# Mutations at the interface between a nanobody and a Bradyrhizobium response regulator

The site considered here, on a response regulator from Bradyrhizobium, posed a problem of mixed chemistry. A helix displayed methionine and valine side chains among charged residues, beside a loop bearing proline and phenylalanine. A binder had to cover nonpolar surface while leaving the nearby charges either paired or in water.

Target sequence: MTLSIFLVEDEAVIRMMIADMVESLGHQIAAEAGDIDPALELARSAAFDFAIIDMNLHGLMSFPIADAIAARHIPFIFASGYDSARAADRHQKVLVLQKPFTIDRLQSAIHEAVQAQRN

Starting nanobody (VHH) sequence: EVQLVESGGGLVQPGGSLRLSCAASGYTGTFNIMGWYRQAPGKGREFVAAIRSSGRTEYADSVKGRFTISRDNSKNTVYLQMNSLRAEDTAVYYCAALTYPGLPILYWGQGTQVTVSS

This is the structural model for those sequences.
Amino acid sequence: MTLSIFLVEDEAVIRMMIADMVESLGHQIAAEAGDIDPALELARSAAFDFAIIDMNLHGLMSFPIADAIAARHIPFIFASGYDSARAADRHQKVLVLQKPFTIDRLQSAIHEAVQAQRN
Amino acid sequence: EVQLVESGGGLVQPGGSLRLSCAASGYTGTFNIMGWYRQAPGKGREFVAAIRSSGRTEYADSVKGRFTISRDNSKNTVYLQMNSLRAEDTAVYYCAALTYPGLPILYWGQGTQVTVSS
């Protein structure tokens, strides 16, 4: 029931908000990153059960991070801003949570992604 | 209407100190996060520090050990104690406040000038 979540978001205040929402939902933050290179390192090596990955990090797409997580068979979702590009073809089935979002929408997205992985 | 009003900016010598304050009006709850960003001429706005209503803090690497953020939740006020100031700290400092029961809303202040000059 309690997930250990890897969170990747480049904007510090938004990352703090998402972390607070995750904790309010009864989950734990296993790791955080705000840049592509530290996020890639953690995606390959850190222990976590779920990930929330901002689709755009400092103007660059986060798909290599998503690739590393998918190779480990760990469920994840993308977070996406107002003008974000759509996910690459290889991630078309990954749930995209549109920013800004409520804590209830985050809860639903996490549940949906976990259910999709188990089925 | 929510308004954030910064105060405490000014001119200071290198190595000096300033204390910024930001008071919120028009909001009856407690902001989930309050913080500070800054913008130097010709540069983008950059994160400085933030503090959750719980008291947990985060700092940009460039200010760790020199700046201290604090808040008074009963007054919806956030403070930034800036010590060991350097010329590179010269910027307009903006207060930010974020609330997210419901859809998240990020509020910004008008900014206060900090100038570190010999």

Nothing was measured in the laboratory; the structures and the effect of each mutation were computational predictions. A script chose the mutations, and each mutant was compared with the parent sequence, meaning the best design up to that point. Residues are numbered sequentially along each chain, not by an antibody scheme.

In the starting model, binder framework residues Y37 and F47 met target E11, A12 and V13. Binder I33 in CDR1 lay against target M16 and M17, while CDR2 touched M16 and formed salt bridges with target R15 and E23. CDR3 spanned target V13, M17, D20 and M21 and reached the target loop at P100 and F101.

## T99H

For binding to the target, T99H was predicted to be inconsequential. Neither threonine nor histidine at this CDR3 position made a persistent target contact. Binder L98 lost its contact with target V13, and binder P104 with target P100, at no evident cost. The starting sequence remained the parent.

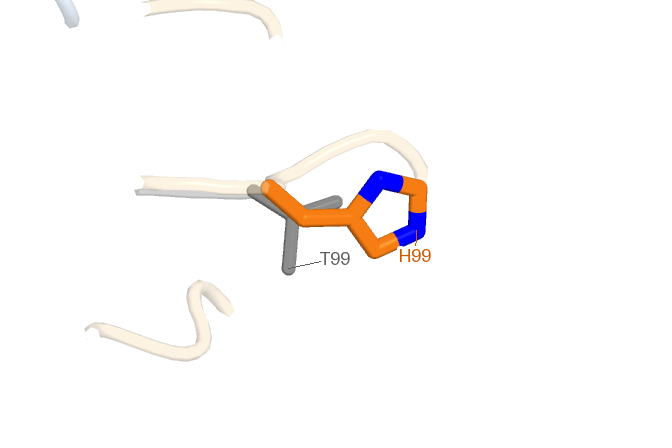
Close-up of T99H, with the old side chain in gray and the new in orange; target residues, blue in close-ups, are too distant to appear here. Dashes in these pictures mark polar contacts in a single prediction; the description keeps to bonds found in a majority of the models.

## I33M

Our calculations indicated that I33M disfavored complex formation with the target. Isoleucine had rested against target M16 and M17, whereas methionine touched V13 and M16. Binder F47 gained contact with target M16, but the salt bridges from binder R52 to target E23 and from binder E58 to target R15 disappeared. The longer side chain may have disturbed the seating of CDR2, and it was not kept.

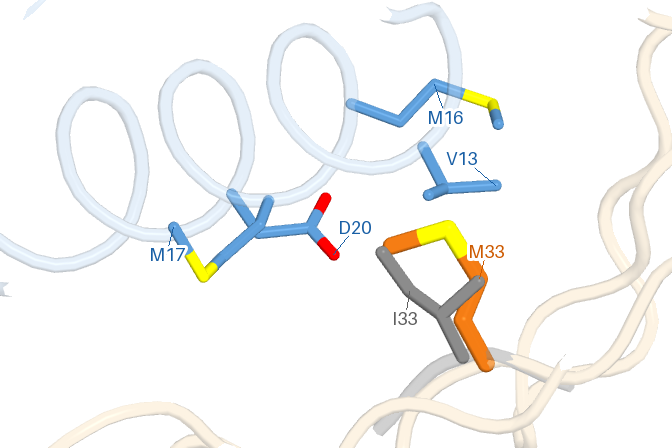
I33M with target V13, M16, M17 and D20.

## L98I and I105T

Together, L98I and I105T rendered the binder neither more nor less potent in predicted binding. In CDR3, isoleucine at position 98 kept leucine's contact with target V13 but not with M17, and position 105 made no lasting contact in either form. A nonpolar residue of similar size seemed adequate at position 98. The parent sequence was unchanged.

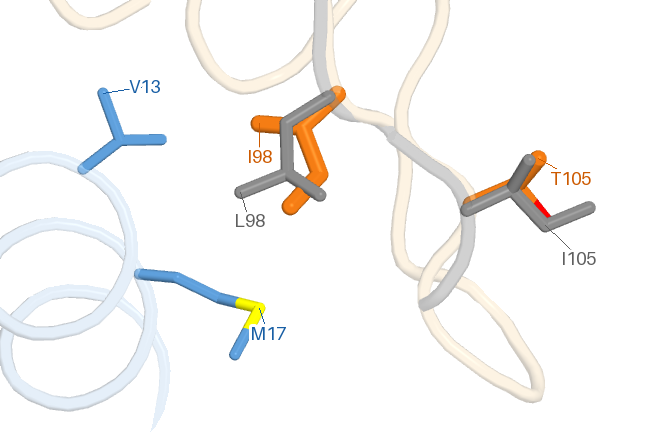
L98I and I105T with target V13 and M17.

## L98E and Y100N

Relative to the parent sequence, the L98E and Y100N mutant was expected to bind far worse. Binder L98 had covered target V13 and M17, while binder Y100 had lain across M17, D20 and M21 and hydrogen-bonded to D20. The mutant could not be placed reliably on the target, so its contacts were unknown. A charge facing nonpolar surface and the loss of an aromatic ring were both plausible causes, and the pair was discarded.

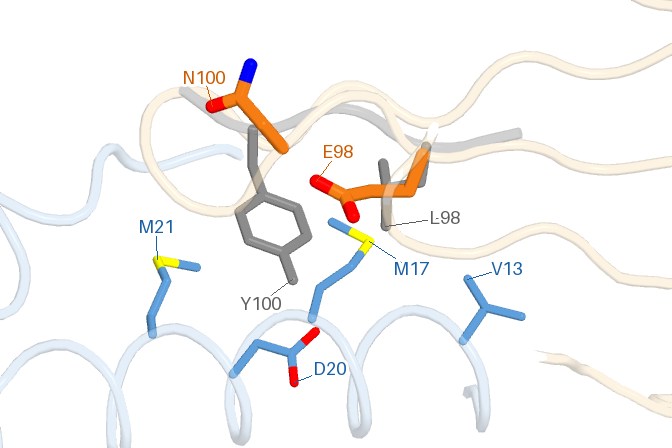
L98E and Y100N with target V13, M17, D20 and M21.

## P101G

P101G was beneficial for modelled binding to the target. Neither residue at this CDR3 position engaged the target consistently, so contacts did not explain the gain. Proline restricts the backbone, and glycine may have let the loop settle more comfortably around binder Y100. P101G was carried forward.

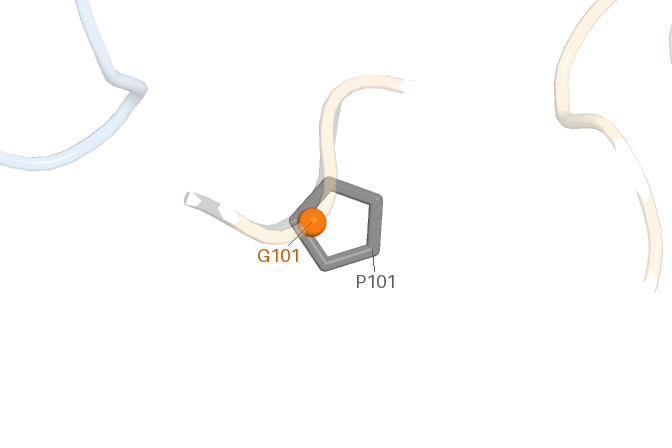
P101G, with no target residue near enough to be drawn.

## T57A

By our calculations, T57A was neutral toward complex formation. This CDR2 position had no stable target contact before or after. Binder Y37 lost a hydrogen bond to the backbone of target V13, and binder R52 lost contact with target M16, with little apparent consequence. Threonine was retained.

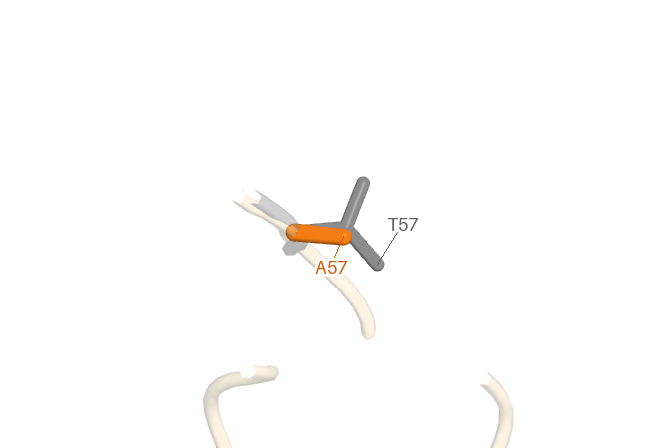
T57A, with no target residue within drawing distance.

## Y100Q

Y100Q was predicted to render the binder less potent. Glutamine still touched target M17 and M21 but gave up tyrosine's contact and hydrogen bond with D20. Binder F47 also parted from target V13, binder P104 from target P100, and binder R52 from its salt-bridge partner, target E23. Tyrosine probably suited this spot because its ring could cover methionines while its hydroxyl reached a carboxylate. Y100 stayed.

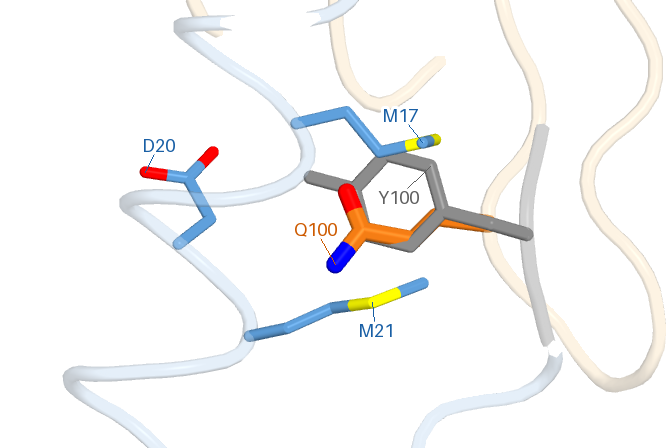
Y100Q with target M17, D20 and M21.

## I33V

Compared with the parent sequence, I33V was expected to bind better. Valine kept the contact with target M16 and relinquished that with M17. Elsewhere, binder Y100 gained contact with target I103, and binder Y37 lost its hydrogen bond to the target V13 backbone. A smaller branched residue in CDR1 may have let the surrounding loops sit more favorably. I33V joined P101G in the parent sequence.

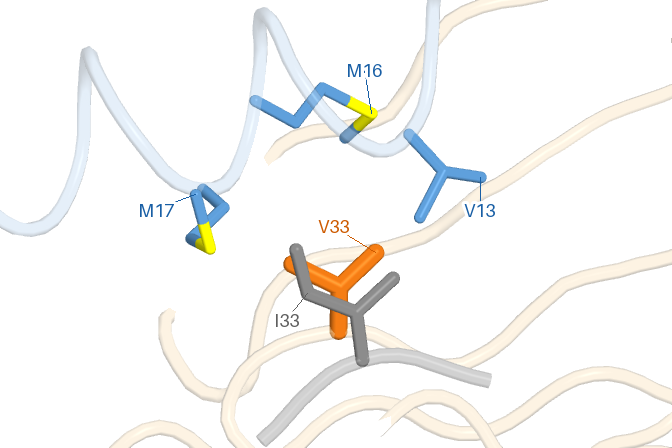
I33V with target V13, M16 and M17.

## R56S

For computed binding, R56S was inconsequential. The CDR2 arginine had formed a salt bridge with target E23, whereas serine only grazed target M16. The bridge may have been dispensable because binder R52 could also pair with E23. The mutation was not adopted.

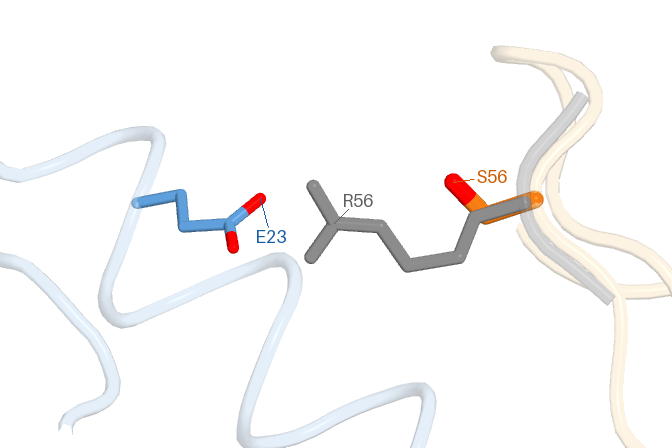
R56S with target E23.

## L98G

The calculations indicated that L98G disfavored complex formation. Leucine's contacts with target V13 and M17 shrank to a marginal approach to M17. Binder V33 gained contact with target M17, binder L106 reached target V13, and binder P104 shifted from target M17 to M21. These adjustments apparently failed to replace the missing nonpolar bulk, and L98 was kept.

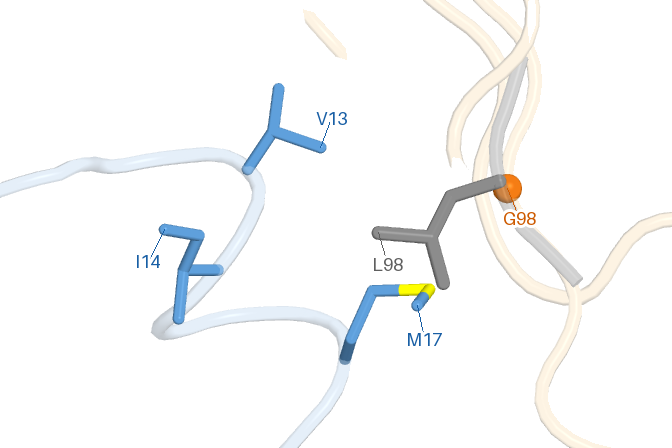
L98G with target V13, I14 and M17.

## L98A and L103I

In the predictions, L98A with L103I left the binder less potent. Alanine only brushed target V13 and M17, although binder V33 gained contact with M17. Further along CDR3, leucine at position 103 had touched target P100, F101 and T102, while isoleucine reached only P100. A cost from shortening residue 98 would agree with L98G, but the mutations were not separated. Neither was retained.

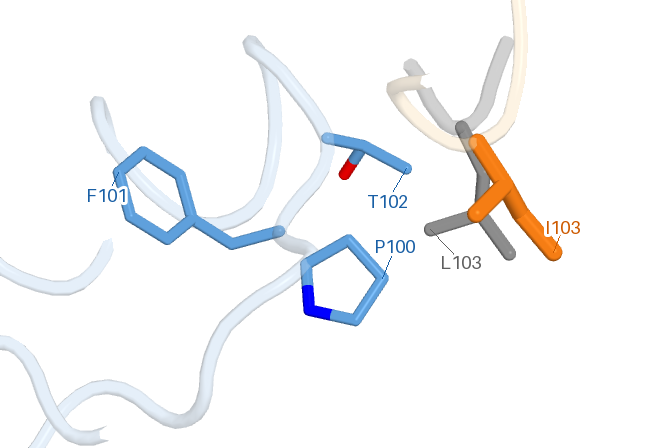
L103I with target P100, F101 and T102.

## L103T

Relative to the parent sequence, L103T was expected to bind about the same. Threonine, like isoleucine, kept contact with target P100 and lost F101 and T102. Broad coverage of this target loop thus seemed unnecessary, which pointed to L98A as the likelier liability in the preceding mutant. The parent sequence stood.

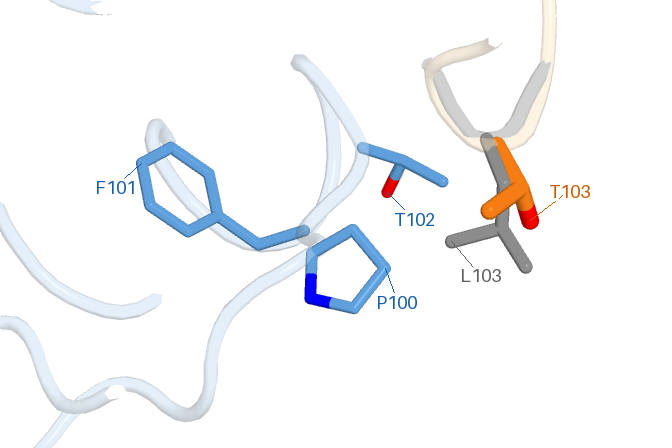
L103T with target P100, F101 and T102.

## R56K

R56K had no appreciable consequence for predicted binding. Lysine preserved both the positive charge and the salt bridge with target E23. Taken with R56S, this suggested a tolerant position where the bridge added little. Arginine remained in place.

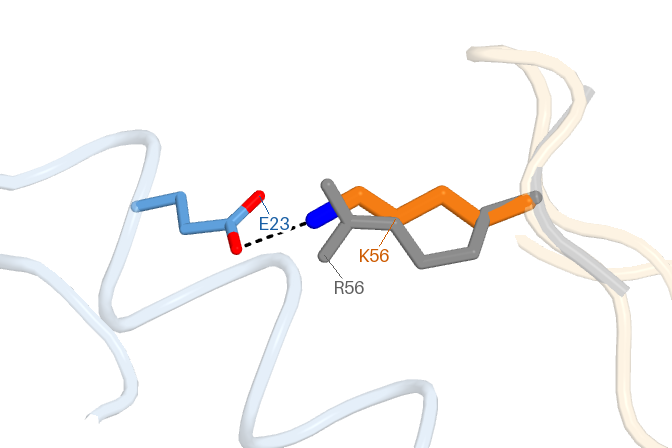
R56K with target E23.

## V33M

According to our calculations, V33M disfavored formation of the complex. Methionine added target V13 to valine's contact with M16, but binder R52 lost its salt bridge with target E23, as it had with I33M. Binder Y100 also separated from target I103, and binder L103 from target T102. A long residue here again appeared to unsettle other contacts, and valine was kept.

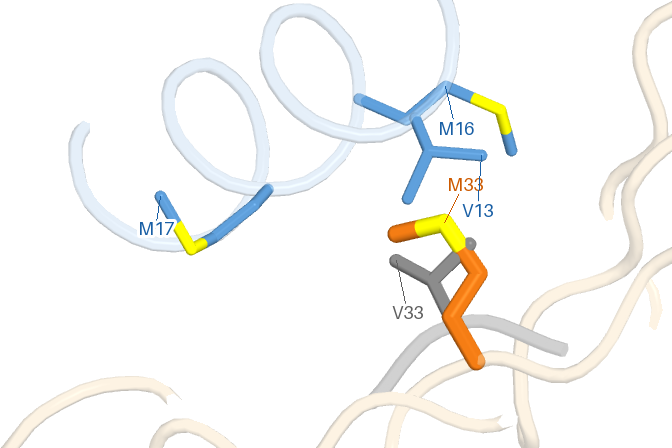
V33M with target V13, M16 and M17.

## T99S and G101P

T99S with G101P made the binder less potent in modelled binding. Neither CDR3 position held a steady contact before or after, so the contacts offered no explanation. G101P reversed an earlier gain, making the returning proline the likelier cause, though T99S was not tested alone. The pair was dropped.

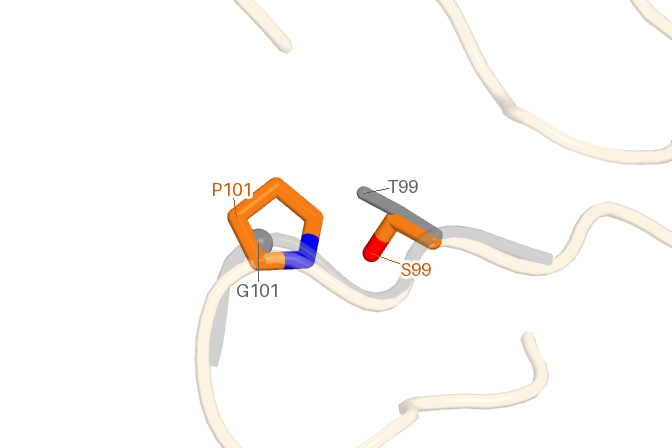
T99S and G101P, with no target residue close enough to show.

## I51V

Against the parent sequence, I51V was predicted to bind about equally well. Both isoleucine and valine at this CDR2 position made only glancing contact with target M16, so removing a methyl group presumably changed little at the interface. I51 was retained.

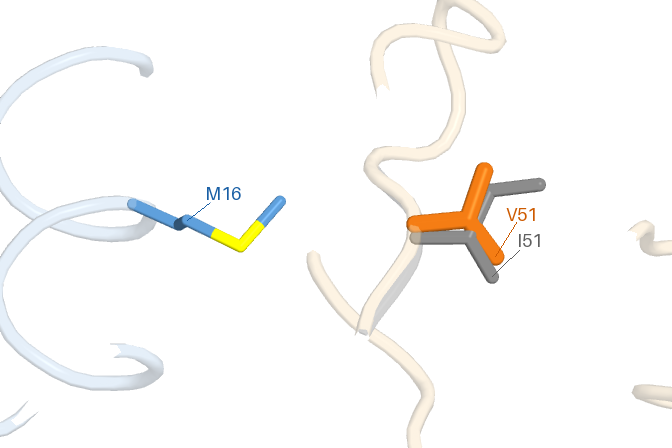
I51V with target M16.

## V33H and L103M

For predicted binding, V33H with L103M was very harmful. Histidine kept valine's contact with target M16, added M17 and hydrogen-bonded to D20, while methionine preserved leucine's contacts with target P100, F101 and T102. Binder Y37 no longer rested against target E11. These changes did not account for so large a decline. Given the other results at both positions, a bulky, polar histidine among the target methionines was the more plausible cause, although it was not isolated. Both mutations were discarded.

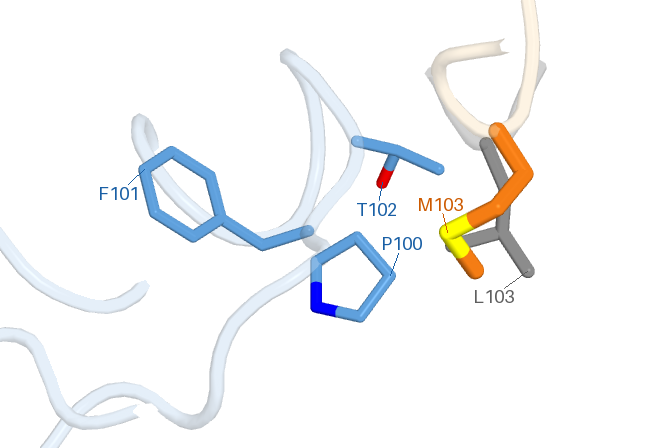
L103M with target P100, F101 and T102.

## R52L and Y100K

Our calculations indicated that R52L with Y100K disfavored complex formation. Leucine in CDR2 still touched target M16 and D20 but could not reproduce arginine's salt bridges with D20 and E23. Lysine in CDR3 held none of tyrosine's contacts with target M17, D20, M21 and I103, despite a charge complementary to D20. Binder V33 gained contact with target M17. Either mutation could have caused the decline, and neither was kept.

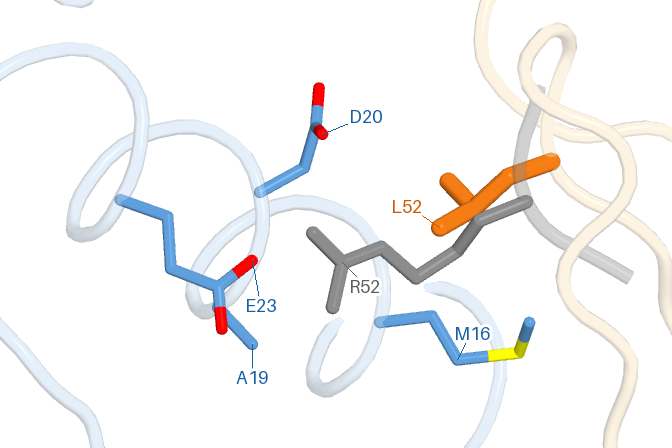
R52L with target M16, A19, D20 and E23.

## A50L and T99H

A50L with T99H was predicted to render the binder more potent. In CDR2, alanine had touched only target M16, whereas leucine spanned A12, V13 and M16. Binder Y37 regained its hydrogen bond to the target V13 backbone and binder L106 reached V13, while binder E58 lost contact with target M16. Position 99 still made no persistent contact, and T99H alone had been neutral in the starting sequence. The gain therefore probably came from leucine filling nonpolar space beside the helix. Both mutations were carried forward.

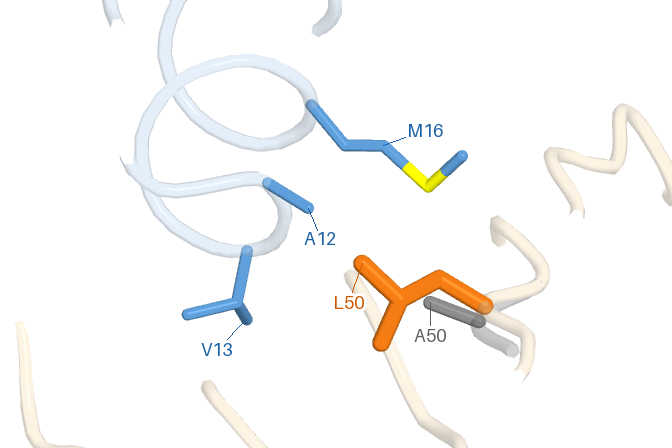
A50L with target A12, V13 and M16.

## The design carrying I33V, A50L, T99H and P101G

The best design overall combined I33V, A50L, T99H and P101G. It was predicted to bind far better than the starting nanobody, and its interface was modelled with confidence.

Final sequence: EVQLVESGGGLVQPGGSLRLSCAASGYTGTFNVMGWYRQAPGKGREFVALIRSSGRTEYADSVKGRFTISRDNSKNTVYLQMNSLRAEDTAVYYCAALHYGGLPILYWGQGTQVTVSS

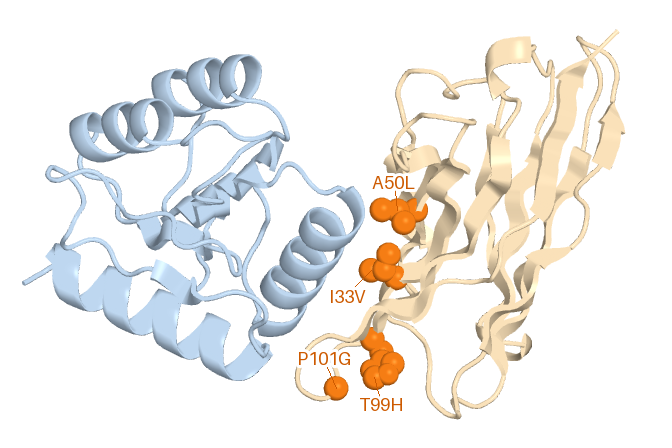
The whole final complex, with the target in pale blue, the binder in pale orange and the side chains that differ from the start as orange spheres.

The predictions favored nonpolar side chains of well-matched size over target A12, V13, M16 and M17. On the binder, this meant a compact valine at position 33, probably leucine at 50, and leucine or a similar residue at 98. Tyrosine was favored at binder position 100, where it covered target M17 and M21 and hydrogen-bonded to D20, and glycine was preferred to proline at 101.

Around this core, binder Y37 hydrogen-bonded to target E11, binder R52 paired with target D20 and E23, and binder E58 paired with target R15, although none of these binder residues was mutated alone. Binder positions 51, 56, 57, 99 and 103 tolerated the single substitutions tried.

The predictions argued against methionine at binder position 33, glycine at 98 and glutamine at 100. With less certainty, because the evidence came from double mutants, they also argued against histidine at 33, alanine or glutamate at 98, asparagine or lysine at 100, and removal of the charge at 52.